User: The target is a putative transcriptional regulator from Hyella patelloides.

Target sequence: MTRKFMNKRKELGLTQRQVAEAVGVTVQTVSNWETGLYNPKLTLEQVDKLCQVLQSDIKEVKEMFVS

Starting nanobody, numbered sequentially: QVQLVESGGGLVQAGDSLRLSCAASGRNFNIYSFGWFRQALGKEREFVAVISWYRSRTYYTDSVKGRFTISRDNAKNTVYLQMNSLKPEDTAVYYCARQKGVSSSLSPREEDYAYWGQGTQVTVSS

Computed backbone of the complex, before any changes:
């Protein structure tokens, strides 16, 4: 099952490493988000960075990690 | 490949304003930070200003604070430098550069920048 987050990252042409560096997490953490192993556990600042990197508001970003 | 193209330079009188533009090619402009540097004749290139991708945070060298404003337009892949109250000491070739990596940290150090434009000349007469 492909998470919506992975599809959005690929649509924007971002690598897992770019997302990781911008948000301040490891590449493995981003990989685990995509495989469904873990959900993000982020500080408020990291959530804000993730929203800006994905060009999405918090409501849209939350939907990328459900279903 | 990433290319940076500066424009908007020219000859102006002291006290005038001028706006420089830096058009960036390549993907993902929105996650990169960009800086302006300048090099006066016979001098080393020096930092002027930088703008982060994160919340458009900015940092300026002391000599331009209050007079220069760096900004960005992610829809146009363009960085700007608004230069007000220009002085003869501002005469230089102005370069746009992209900061290495995609960290939200800002750096005034030339070595932390990749991809440089060819520069645009700004000349301020008294």
């Amino acid at each position: 099952m492909t998470r919506k987050f992975m599809n959005k990252r690929k649509e924007l042409g971002l690598t897992q490493r770019q997302v990781a560096e911008a948000v301040g997490v490891t590449v493995q953490t981003v990989s685990n988000w995509e495989t469904g192993l873990y959900n993000p556990k982020l500080t408020l600042e990291q959530v804000d960075k993730l929203c800006q990197v994905l060009q999405s508001d918090i409501k849209e970003v939350k939907e990328m990690f459900v279903s | 490949q990433v290319q940076l193209v500066e424009s908007g330079g020219g000859l102006v009188q002291a006290g005038d304003s001028l706006r420089l533009s830096c058009a960036a090619s390549g993907r993902n402009f929105n996650i990169y930070s960009f800086g302006w540097f300048r090099q006066a004749l016979g001098k080393e290139r020096e930092f002027v200003a930088v703008i982060s991708w994160y919340r458009s945070r900015t940092y300026y060298t002391d000599s331009v604070k209050g007079r220069f404003t760096i900004s960005r337009d992610n829809a146009k892949n363009t960085v700007y430098l608004q230069m007000n109250s220009l002085k003869p000491e501002d005469t230089a070739v102005y370069y746009c550069a992209r900061q290495k990596g995609v960290s939200s940290s800002l750096s005034p150090r030339e070595e932390d920048y990749a991809y440089w434009g060819q520069g645009t000349q700004v000349t301020v007469s008294s």

Expert: All structures and binding effects here are computed predictions, not laboratory measurements.

User: Judge the S103K design: does binding drop?

Expert: No, it is predicted to hold steady. In CDR3, serine hydrogen-bonds through its backbone to the target's E21. Lysine rests against E21 instead, with no salt bridge despite the opposite charges. The starting design remains the current lead.

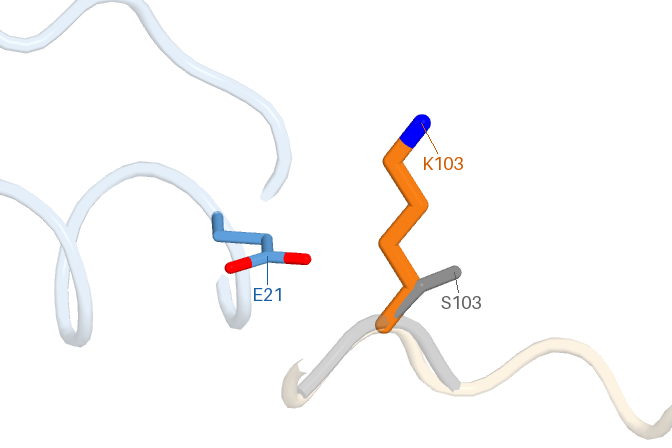
S103K beside the target's E21, with the old side chain gray, the new one orange and target residues blue. Here and below, any dashes link polar atoms that lie close in one sampled model; only those that persist from model to model count as bonds in the text.

User: After I31K, how well does the nanobody bind?

Expert: Probably far less well. This CDR1 isoleucine nestles against the target's L14, Q18 and V53, and with lysine no reliable binding pose emerges. That largely greasy patch likely suits a hydrocarbon better than a charge.

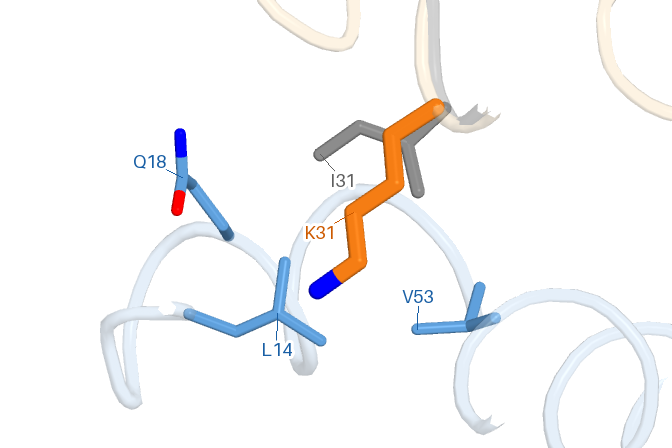
I31K laid onto the earlier pose, with the target's L14, Q18 and V53.

User: Assess whether R57S damages binding.

Expert: It doesn't; predicted binding is stable. The CDR2 arginine only grazes the target's E45, and serine makes no lasting contact. The binder's R27 gains hydrogen bonds to the target's E11 and L12 backbone, while its R55 stops packing against Q52. The swap is not kept.

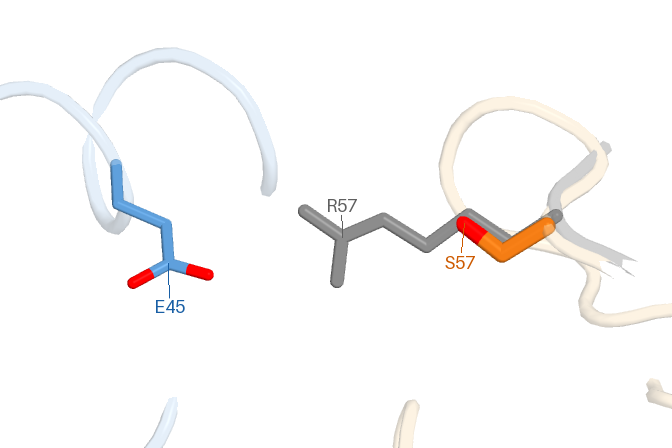
R57S near the target's E45.

User: Would V102N loosen the nanobody's grip?

Expert: Yes, the predicted grip loosens sharply, leaving no dependable pose. This CDR3 valine lies against the target's Q18, E21 and A22, and its backbone hydrogen-bonds to E21. Asparagine is similar in size but polar, so the spot appears to need a nonpolar group.

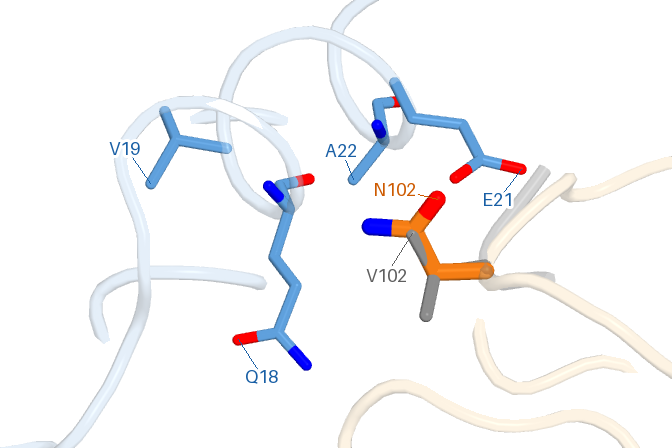
V102N laid onto the earlier pose, with the target's Q18, V19, E21 and A22.

User: Does binding drop with R55I?

Expert: Yes, it drops in the prediction. The CDR2 arginine forms a salt bridge with the target's D48, packs against Q52 and bonds to it through its own backbone. Isoleucine merely brushes both, and the lost charge pairing probably matters. In CDR1, R27 and N30 gain hydrogen bonds to the target's backbone while N28 loses its own.

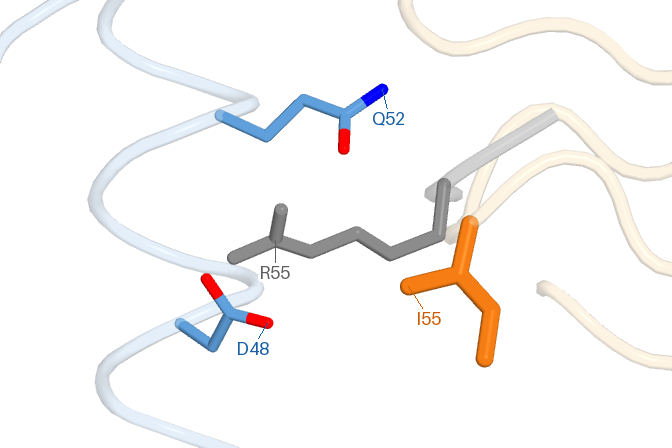
R55I with the target's D48 and Q52.

User: How well does it bind after N28D?

Expert: Probably much less well, with no credible pose. This CDR1 asparagine hydrogen-bonds to the backbone of the target's G13 and touches L14. Aspartate keeps the shape but cannot donate a side-chain hydrogen bond, and its charge may be unwelcome beside the leucine.

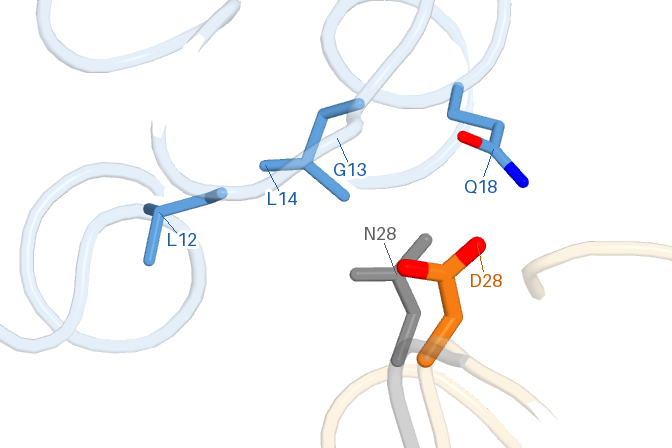
N28D laid onto the earlier pose, with the target's L12, G13, L14 and Q18.

User: Does R27K damage binding?

Expert: It doesn't; modelled binding is about the same. The CDR1 arginine just skims the target's L12 and G13, so there seems little to lose when lysine makes no stable contact. The current lead keeps arginine.

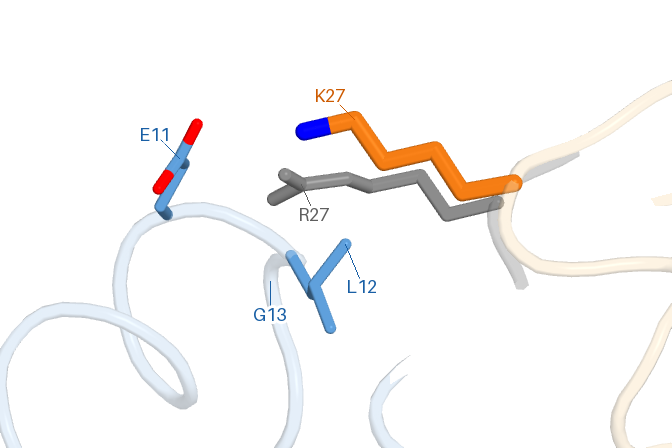
R27K near the target's E11, L12 and G13.

User: If the Y54F design were made, would it lose grip?

Expert: Yes, its grip is expected to loosen. Either ring at this CDR2 position lies against the target's E45, D48, K49 and Q52, but phenylalanine lacks the hydroxyl that bonds to D48, the likely cause. The binder's R55 also stops packing against Q52.

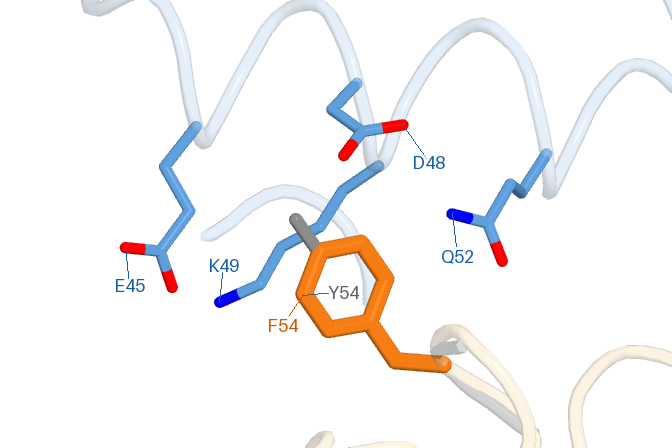
Y54F with the target's E45, D48, K49 and Q52.

User: Judge N30H: does binding drop?

Expert: No, predicted binding climbs. The CDR1 asparagine hardly reaches the target's Q52, V53 and Q55. Histidine hydrogen-bonds to the V53 backbone and settles against V53 and Q55, so its larger, polar ring seems to fill unused space. This design becomes the current lead.

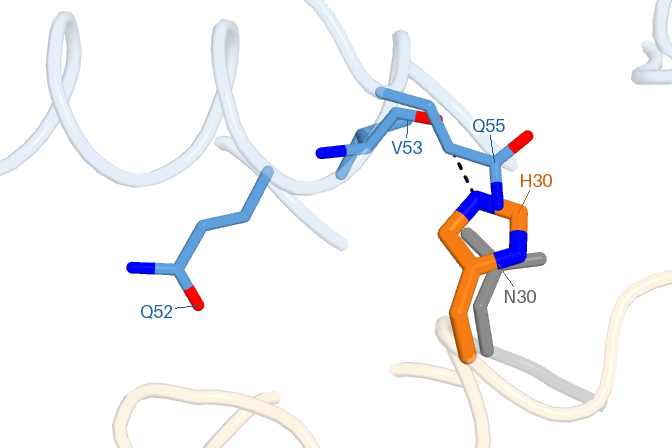
N30H with the target's Q52, V53 and Q55.

User: After G101R, how well does it bind?

Expert: Probably less well than the current lead. The CDR3 glycine scarcely meets the target's E21. Arginine forms a salt bridge with it, and the binder's H30 gains a hydrogen bond to the target's Q55. These gains don't explain the decline; the loop may need glycine's small size or flexibility.

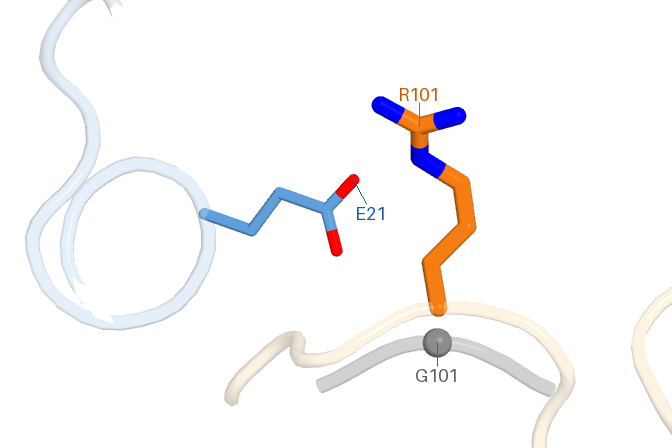
G101R beside the target's E21.

User: Assess whether G101T damages binding.

Expert: It does; predicted binding suffers badly. Like glycine, threonine only grazes the target's E21, but the binder's neighboring V102 loses its backbone bond to E21, and its R55 no longer packs against the target's Q52. This again suggests that a side chain here disturbs the loop.

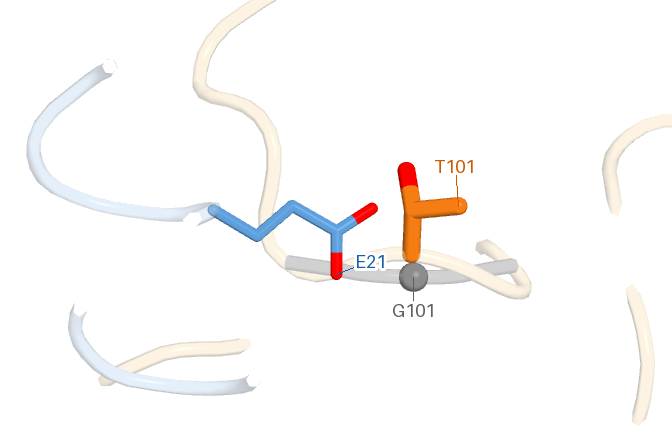
G101T beside the target's E21.

User: Would N28T loosen the grip?

Expert: No, the modelled grip tightens. In the current lead, asparagine bonds to the backbone of the target's L12 and touches L14. Threonine gives up that bond but stays against L14, while the binder's R27 gains a bond to the target's E11 backbone. A compact, neutral side chain with a methyl group may suit the leucine better. The current lead now carries N30H+N28T.

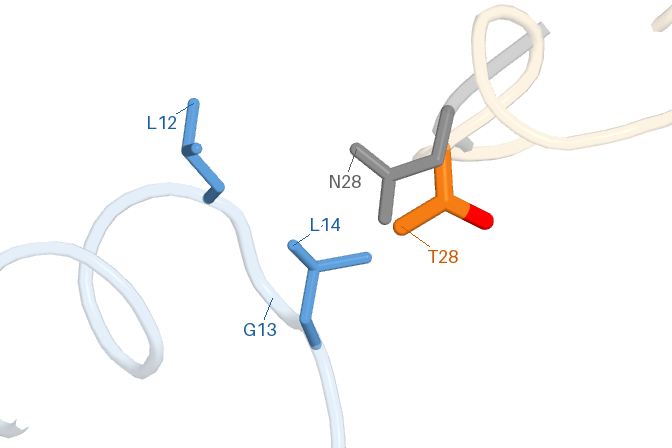
N28T with the target's L12, G13 and L14.

User: Does binding drop with T28D?

Expert: Yes, it is predicted to drop steeply. Aspartate trades packing against the target's L14 for a hydrogen bond to Q18. The binder's Y54 also loses touch with the target's E45, and its S103 loses the backbone bond to E21. Since threonine works without asparagine's hydrogen bond, negative charge is the likelier problem in both aspartate designs.

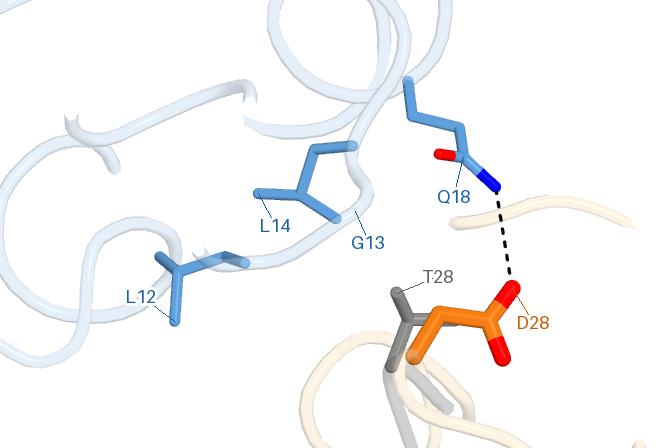
T28D with the target's L12, G13, L14 and Q18.

User: How well does it bind after S104H?

Expert: Probably less well. This CDR3 serine hydrogen-bonds to the target's K49. Histidine keeps that bond and adds packing, but the binder's S103 loses its backbone bond to the target's E21. The ring's bulk may nudge the loop out of place.

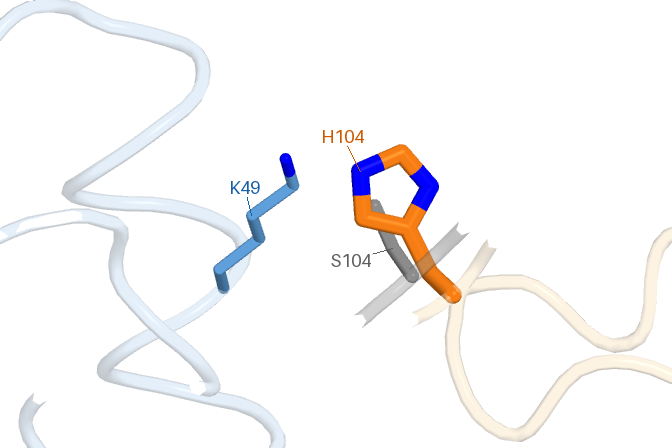
S104H beside the target's K49.

User: Assess whether R55G damages binding.

Expert: It does; computed binding suffers heavily. Glycine loses the salt bridge to the target's D48 and the backbone bond to Q52, which it now only brushes. In CDR3, V102 comes away from the target's Q18, and both V102 and S103 lose their bonds to E21. As with isoleucine, the charge pair is gone, and added flexibility may compound the loss.

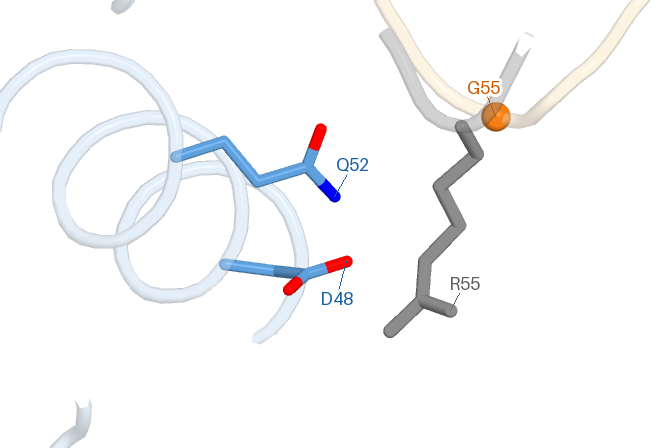
R55G with the target's D48 and Q52.

User: If the S104Y design were made, would it lose grip?

Expert: Yes, the expected grip loosens. Serine's bond to the target's K49 disappears, tyrosine finds no lasting contact, and the binder's Y54 parts from the target's E45. Together with histidine, this suggests that rings fit poorly here.

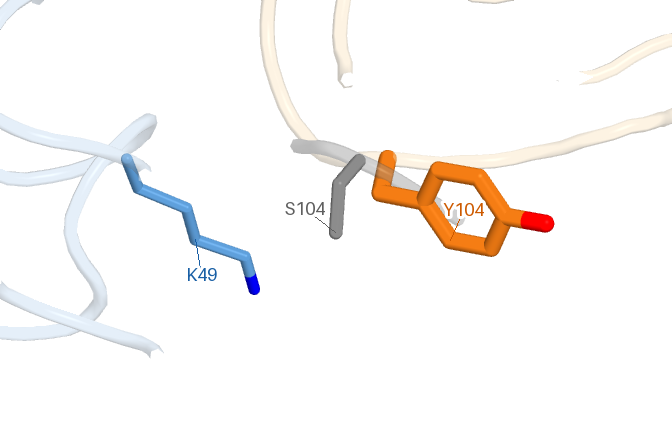
S104Y near the target's K49.

User: Which design comes out best?

Expert: N28T+N30H, which is predicted to bind far better than the start, with a confidently modelled interface.

Its sequence: QVQLVESGGGLVQAGDSLRLSCAASGRTFHIYSFGWFRQALGKEREFVAVISWYRSRTYYTDSVKGRFTISRDNAKNTVYLQMNSLKPEDTAVYYCARQKGVSSSLSPREEDYAYWGQGTQVTVSS

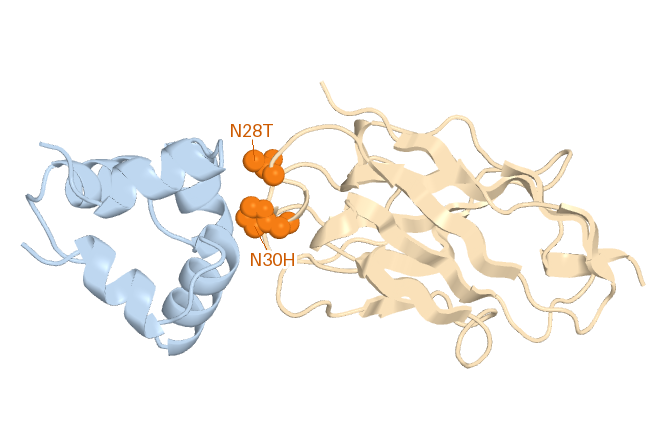
The final complex, with the target pale blue, the binder pale orange and the changed side chains as orange spheres.

User: What does this target want from a binder?

Expert: In CDR1, the predictions favor nonpolar I31 against the target's L14 and V53, compact, neutral T28 beside L14, and H30 bonding to the V53 backbone. In CDR2, they favor the binder's Y54 hydroxyl and positively charged R55, both engaging the target's D48. In CDR3, they favor glycine at 101, nonpolar V102 against the target's Q18, E21 and A22, and small, polar S104 for its K49.

The binder's Y32 bonds to the target's Q18, and its W53 lies against A22, K49 and V53, though neither is varied. Binder positions 27, 57 and 103 tolerate the swaps tried.

The predictions argue against aspartate at binder position 28, lysine at 31, asparagine at 102, arginine or threonine at 101, rings at 104, and giving up either interaction with the target's D48. Even a new salt bridge or hydrogen bond can come with weaker predicted binding.